Q: The target is the halobacterial output domain-containing protein from Haladaptatus.

Target sequence: MSNEDSPNSDDGDPPKGIQLQYDWSSTEPSTAVVETTAQAANCDHRELSPLYDSIDPDAFDAILARTRTNIDTTTSISFTYAGYSVTVHSTGTIHVAPV

Starting minibinder: QLLLYLRVRLRKDGTVTVTMRFLKKKTGNVYWITITGPYKKVLPMFVAAVEENLAPEFPVVEEVVPDENGEKVDFLETLKRLQ

Co-folded model of the target and the binder:
């Protein structure tokens, strides 16, 4: 990956998806999923389908809260939401890409 | 919620992938969840997924792919104990 800050143009290459970093101690993972997906879709989060249509948000948050107490390495949970492939890492990284 | 499908895949490097498919009876929606990581981390995440009302009951087709060293991860046995 280049450290240069000189892109070719403002939108020459379509993004394949987006990746954001969160701190699970300060942000609920379910909230981060909706926020990151809304950014990937370039829309307001209210325009997305409800998250619970795809997963149970409370259960999802509880699962990741249990992994937070184990400081180790890379586990991830993947699912489809609002037409996007979403991967949530125990480390705080969320990947969202079109399906 | 009803667990419809459970697949466990072991890789040679010790990474486990658990794929689950749920039916939410209230809405009829189907969910797919995949958990990936080291066995020692994935097993408690799988247990949490079951305990947090993702899968209280099973008419499940299980597919467990054993590793080359003959070791088994008994996710089905663990799941039966959680019922």
């Amino acid at each position: 990956m280049s450290n240069e800050d000189s892109p070719n143009s403002d939108d020459g290459d379509p993004p394949k998806g987006i990746q954001l970093q969160y701190d699970w101690s300060s942000t609920e993972p379910s909230t981060a999923v909706v926020e990151t997906t809304a950014q990937a879709a370039n829309c307001d989060h209210r325009e997305l389908s409800p998250l619970y249509d795809s997963i149970d948000p409370d259960a999802f948050d509880a699962i990741l809260a249990r992994t937070r107490t184990n400081i180790d390495t890379t586990t991830s949970i993947s699912f489809t939401y609002a037409g996007y492939s979403v991967t949530v890492h125990s480390t705080g990284t969320i990947h969202v890409a079109p399906v | 919620q009803l667990l419809l499908y459970l697949r466990v895949r072991l890789r040679k490097d010790g990474t486990v992938t658990v794929t689950m498919r749920f039916l939410k009876k209230k809405t009829g929606n189907v969910y797919w969840i995949t958990i990936t990581g080291p066995y020692k981390k994935v097993l408690p995440m799988f247990v949490a997924a079951v305990e947090e009302n993702l899968a209280p009951e099973f008419p499940v087709v299980e597919e467990v792919v054993p590793d080359e060293n003959g070791e088994k991860v008994d996710f089905l046995e663990t799941l039966k104990r959680l019922q």

A: Every structure and binding outcome here is a prediction, with no experiment behind it.

Q: The first candidate makes two swaps in the binder, Y31H in strand 3 and K41T in helix 1. What happens?

A: Predicted affinity is about the same, so the start remains the working design. Neither sequence has a reliable modelled position on the target, leaving no trustworthy contacts to compare.

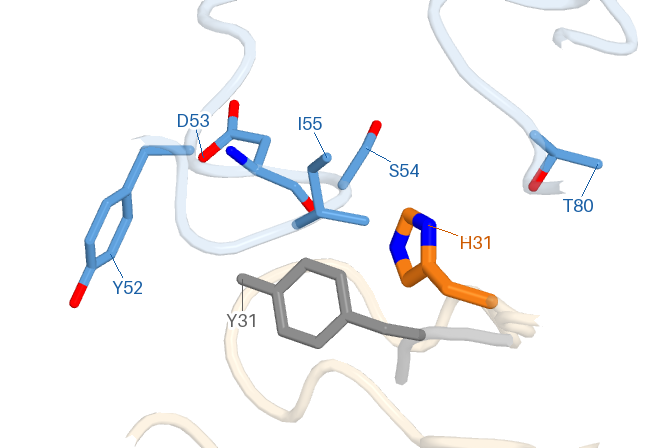
Y31H near target Y52 to I55 and T80, with the old side chain gray, the new one orange and target residues blue. Dashes in these pictures mark polar contacts in a single prediction; only those that persist from model to model count as bonds in the text.

Q: What about I33N and T34H, neighbors in strand 3?

A: Predicted affinity decreases. Making the hydrophobic isoleucine polar could be costly, but the docking is uncertain before and after, and the two swaps cannot be separated.

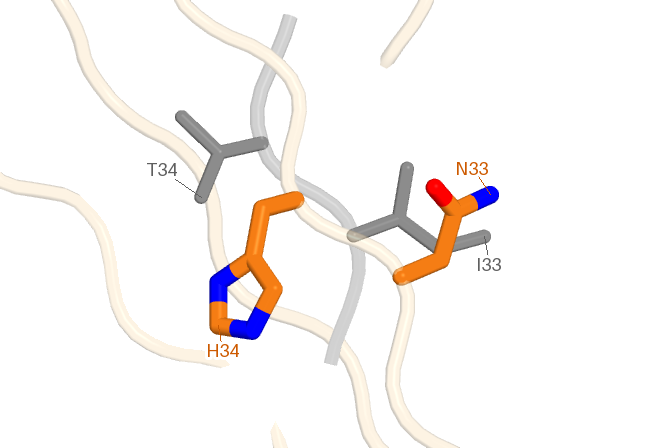
I33N and T34H, with the old binder laid onto the new pose.

Q: And N29A in strand 3 with P44E in helix 1?

A: That is a predicted gain, and this candidate becomes the working design. The binder now has a well-defined position, although A29 only grazes target D53 and E44 only grazes target T67. Such faint contacts do not explain the gain, and either swap could be responsible.

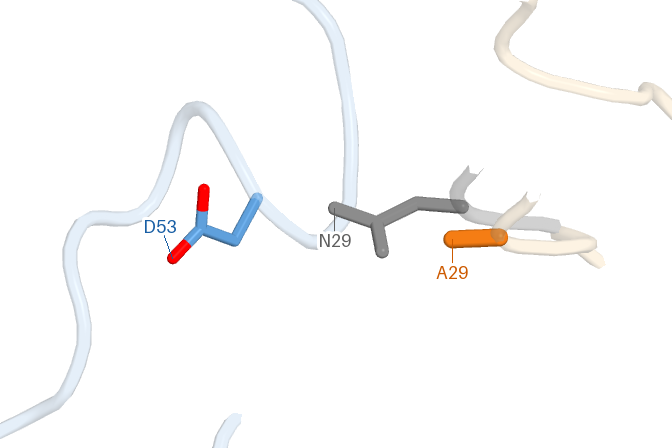
N29A beside target D53.

Q: How does it respond to Y31N in strand 3 and E52L in helix 1?

A: Predicted affinity holds steady, and neither swap is kept. Binder Y31 hydrogen bonds to the backbone of target D53 and rests against S54 and I55. Asparagine gives up that packing but bonds to the backbones of both D53 and S54. Binder E52 lies along target A59, A62 and I63 and forms a salt bridge with R66, while leucine retains only the two alanines. The added hydrogen bond may offset what is lost.

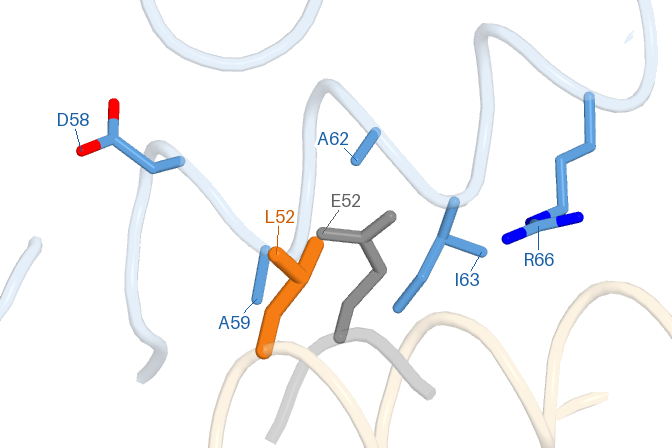
E52L with target D58, A59, A62, I63 and R66.

Q: Suppose helix 1 takes E51N and E52N?

A: This candidate is expected to be a weaker binder. Both glutamates pair with the positive charge of target R66, and with two shorter, neutral asparagines the docking becomes uncertain. Removing E52's charge is tolerated in the previous candidate, so the trouble may lie at position 51 or in removing both charges.

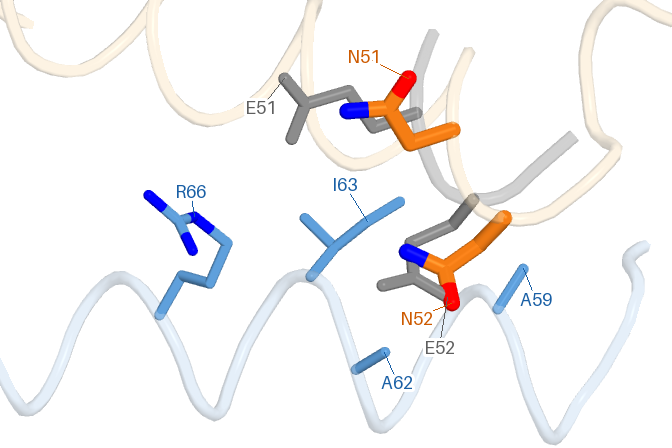
E51N and E52N near target A59, A62, I63 and R66.

Q: What comes of I33V in strand 3 with E51P in helix 1?

A: A predicted loss, with no dependable placement. Binder I33 fits against target I55 and I77, and valine offers them one carbon less. Proline removes E51's salt bridge to target R66 and tends to disrupt helices. Either change could account for it.

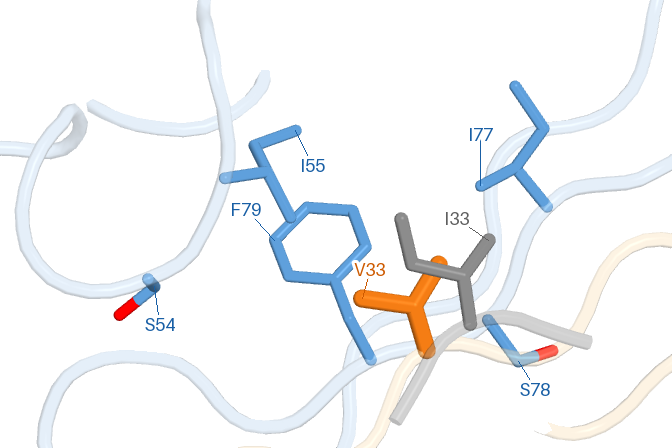
I33V among target S54, I55, I77, S78 and F79.

Q: How about Y31Q, with P38N in the loop after strand 3?

A: Predicted affinity decreases sharply, and the binder has no clear position. The ring that meets target S54 and I55 is gone, as is a proline that only skims target T74 and T75. Since an earlier candidate tolerates Y31N, losing the ring is an incomplete explanation. Glutamine may fit poorly, or proline's rigidity may support the loop.

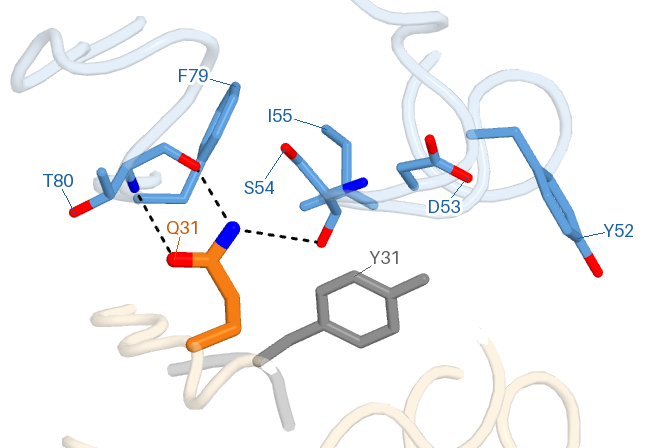
Y31Q with target Y52 to I55, F79 and T80.

Q: What does I33S do alone?

A: It brings a large predicted loss. A small, polar serine replaces the side chain touching target I55 and I77, and the docking becomes unreliable. This swap isolates position 33, suggesting that hydrophobic bulk there helps anchor the strand.

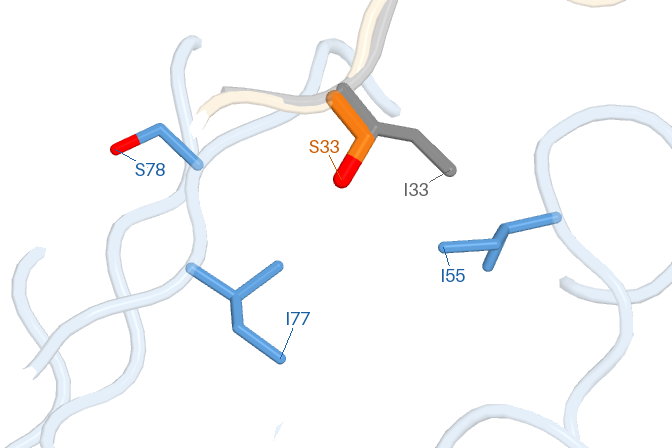
I33S laid onto the earlier design's pose, beside target I55, I77 and S78.

Q: And G37Y, at the end of strand 3?

A: A much weaker binder is expected. The glycine makes only glancing contact with target T74 and T75, and the tyrosine version finds no convincing position. There may be no room for a ring, or the backbone may need glycine's freedom to turn.

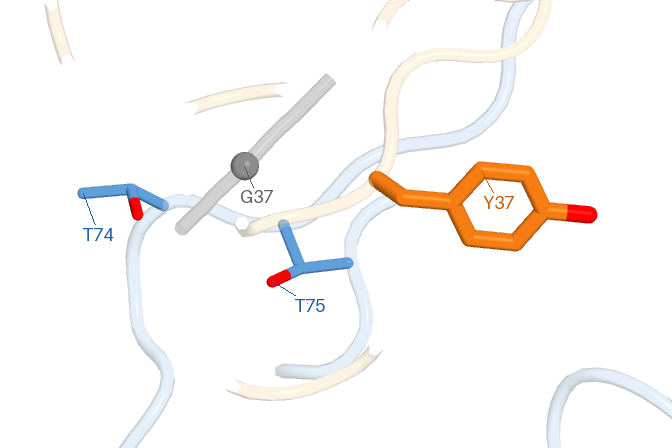
G37Y laid onto the earlier design's pose, near target T74 and T75.

Q: What happens with I33L in the strand and E52D in the helix?

A: Predicted affinity decreases, and the placement is uncertain, though both swaps preserve their chemical class. Leucine branches differently and may fit target I55 and I77 less well. Aspartate has less reach toward target R66 and less carbon to lay along that helix. Their shares are unknown.

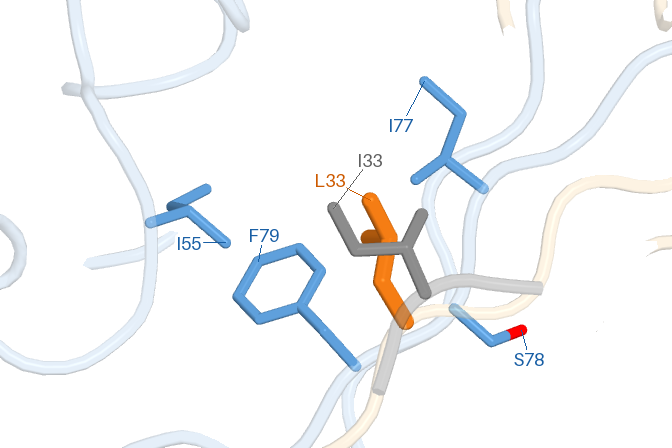
I33L with target I55, I77, S78 and F79.

Q: How do M45V and E52V, both in helix 1, compare?

A: Predicted affinity is essentially unchanged, so the working design stays. Binder M45 touches target I63, T67, T75 and I77, of which valine keeps T67 and I77. At binder position 52, valine reaches only target A59 and cannot form the salt bridge. This face of the binder's helix seems to tolerate trimming.

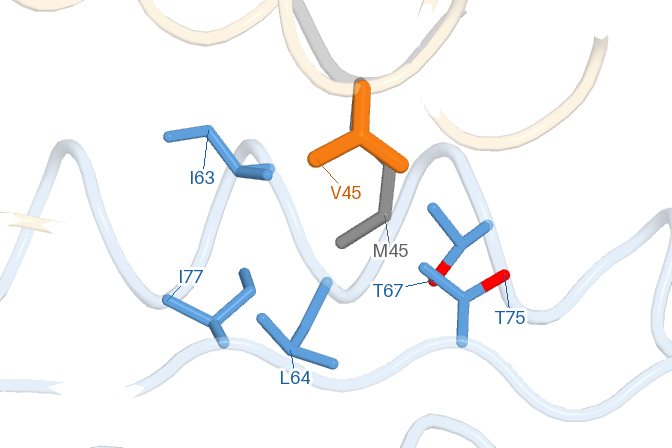
M45V among target I63, L64, T67, T75 and I77.

Q: What about Y31S and I33Q together in strand 3?

A: The predicted loss is large, and no reliable complex emerges. Two side chains that cover target I55, with I33 also meeting I77, give way to polar ones. That agrees with I33S, although Y31S may contribute too.

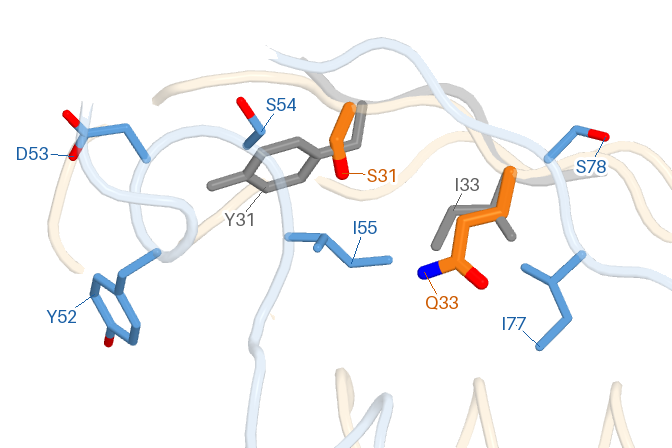
Y31S and I33Q laid onto the earlier design's pose, with target Y52 to I55, I77 and S78.

Q: Further along that strand, what do I35T and T36M do?

A: Predicted affinity increases greatly, and both enter the working design. Before, binder I35 leans on target I77, and T36 pairs backbone to backbone with target S76. Now T35 touches target T73 and hydrogen bonds to T75, while M36 pairs with the backbone of target T74. The strand has apparently slid by two residues.

Elsewhere, binder T27 gains packing and a hydrogen bond to the backbone at target D53, and binder A29 settles against target S54. The binder loses the contacts of Y31 with target S54, I33 with target I55, and T34 with the backbone of target S78. Threonine suits strands and can hydrogen bond to this threonine-rich stretch, which may favor the shift, but neither swap can be credited alone.

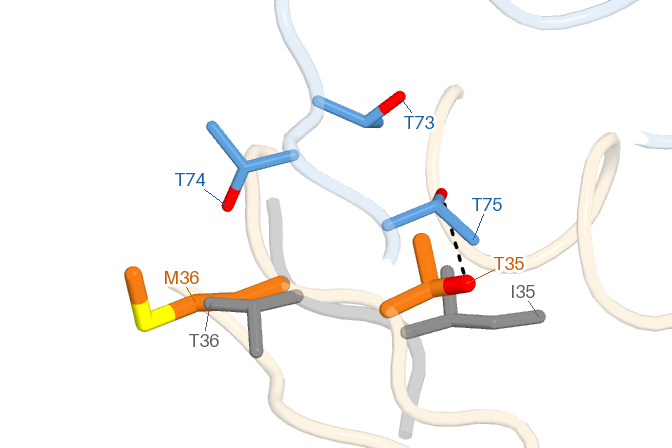
I35T and T36M near target T73, T74 and T75, with the old binder laid onto the new pose.

Q: From there, what does E52I do in helix 1?

A: Predicted affinity stays level, and E52 is retained. Both side chains lie against target A59, A62 and I63, and the glutamate shows no salt bridge in this model, so isoleucine plausibly does the same job. Binder K24 loses its packing against target D53 at no evident cost.

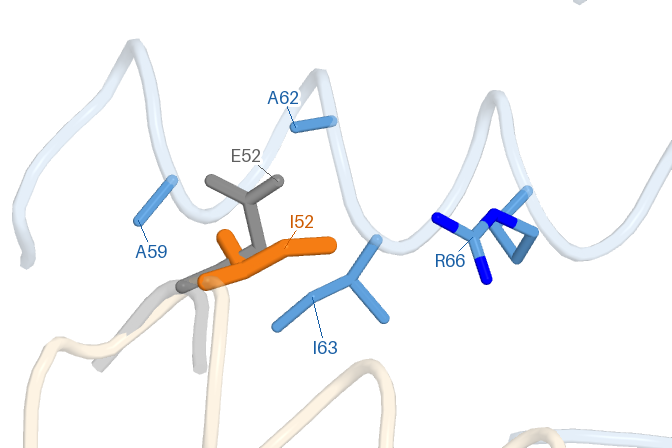
E52I beside target A59, A62, I63 and R66.

Q: And A29K, early in strand 3?

A: That candidate is expected to be a far weaker binder. Alanine sits against target S54, whereas lysine merely brushes D53 and S54. Binder Y31 picks up target F79, but T35 loses target T73, and K41 loses its packing and backbone hydrogen bond with target N70. A long, charged side chain may fit badly enough here to unsettle the strand's far end.

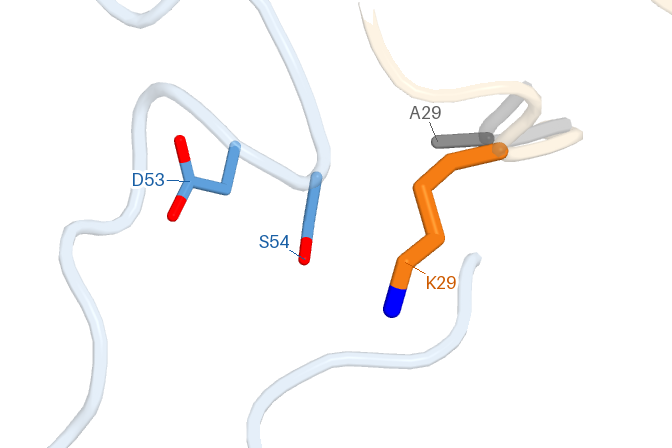
A29K next to target D53 and S54.

Q: What follows from V18A in strand 2 with T35N in strand 3?

A: A predicted loss. Asparagine keeps the hydrogen bond to target T75 but not the packing against T73. Binder K41 now touches T73 but loses its backbone hydrogen bond to target N70, and binder M45 leaves target R66 and N70. Threonine's methyl group may matter. Position 18 has no lasting target contact, though a smaller residue there could loosen the binder's fold.

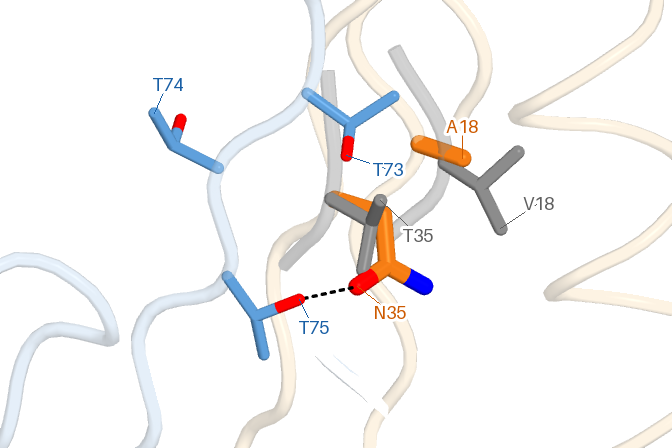
V18A and T35N, with target T73, T74 and T75.

Q: How does L79Y in helix 2 fare?

A: Predicted affinity increases, and the swap joins the working design. Neither leucine nor tyrosine has a steady contact with the target, so the contacts offer no explanation. An effect through the binder's own structure is possible.

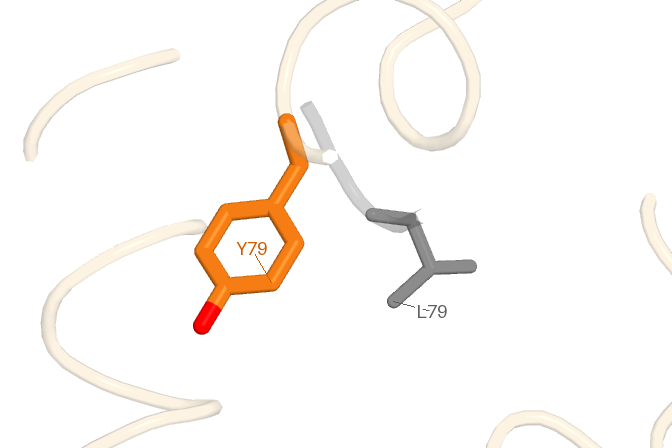
L79Y, with the old binder laid onto the new pose.

Q: What about A29T in strand 3 with E52M in helix 1?

A: A weaker binder is expected. Threonine stays against target S54 and adds a hydrogen bond to its backbone. Methionine keeps target A62 and I63 but loses A59 and the R66 salt bridge, which E52 does make in this working design. Binder K24 also comes off target D53. Since other replacements of E52 are tolerated, extra bulk at position 29 is a reasonable suspect, but it is not isolated.

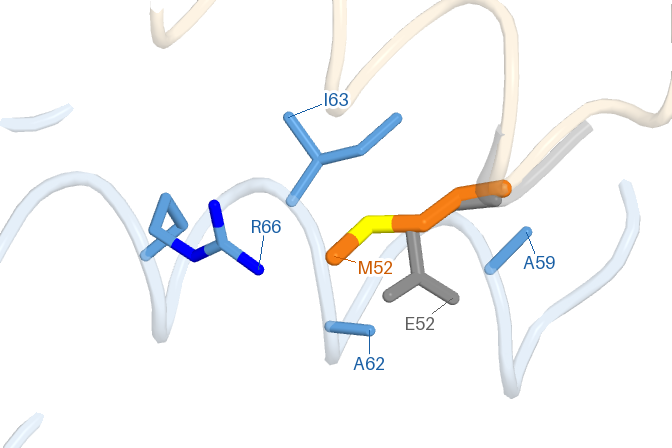
E52M with target A59, A62, I63 and R66.

Q: And V30M in strand 3?

A: There is no appreciable predicted change, so valine stays. Both side chains make only faint contact with target F79, suggesting that this position adds little to the interface.

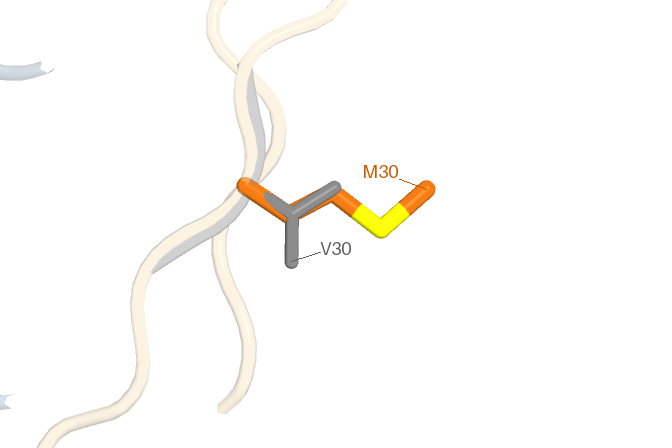
V30M on the binder.

Q: Which design ranks highest overall?

A: The one carrying N29A, I35T, T36M, P44E and L79Y, which is expected to be a far stronger binder than the start and has a confidently modelled interface.

Its sequence: QLLLYLRVRLRKDGTVTVTMRFLKKKTGAVYWITTMGPYKKVLEMFVAAVEENLAPEFPVVEEVVPDENGEKVDFLETYKRLQ

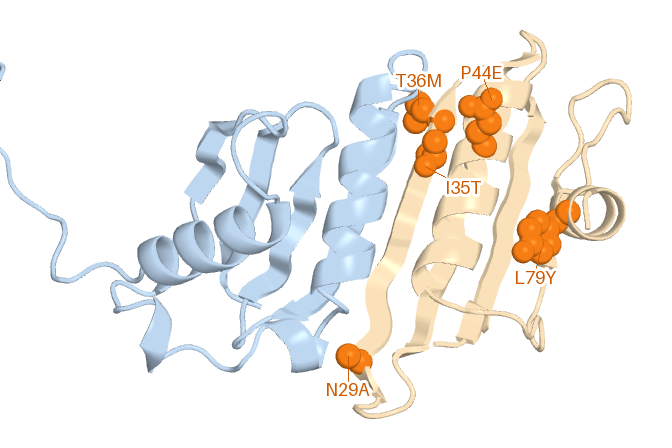
The whole final complex, with the target pale blue, the binder pale orange and side chains that differ from the start as orange spheres.

Q: What does this target want from a binder?

A: The predictions favor a strand running alongside the target's own, with binder W32, T34 and M36 making backbone hydrogen bonds to target S78, S76 and T74. The side chains around them need to match their neighbors: a small alanine at 29 against target S54, isoleucine at 33 against target I77, and threonine at 35 by target T73 and T75. Binder Y31 covers target I55, although its ring is not shown to be essential.

At one end of that strand, binder K24 hydrogen bonds to target Y52, and T27 to the backbone of target D53. At the other, binder P38 and K41 meet target D72 and N70. Helix 1 lays M45, A48 and E52 along the target's helix from A59 to T67. Glutamate at 52 can pair with target R66, but isoleucine is predicted to serve about as well. Tyrosine is favored at binder position 79 for reasons the interface does not reveal.

The predictions argue against a polar residue at binder position 33, lysine at 29 and a bulky ring at 37. On the less direct evidence of paired swaps, they also discourage even conservative changes to I33, proline at 51, and replacing both glutamates near target R66 with asparagine.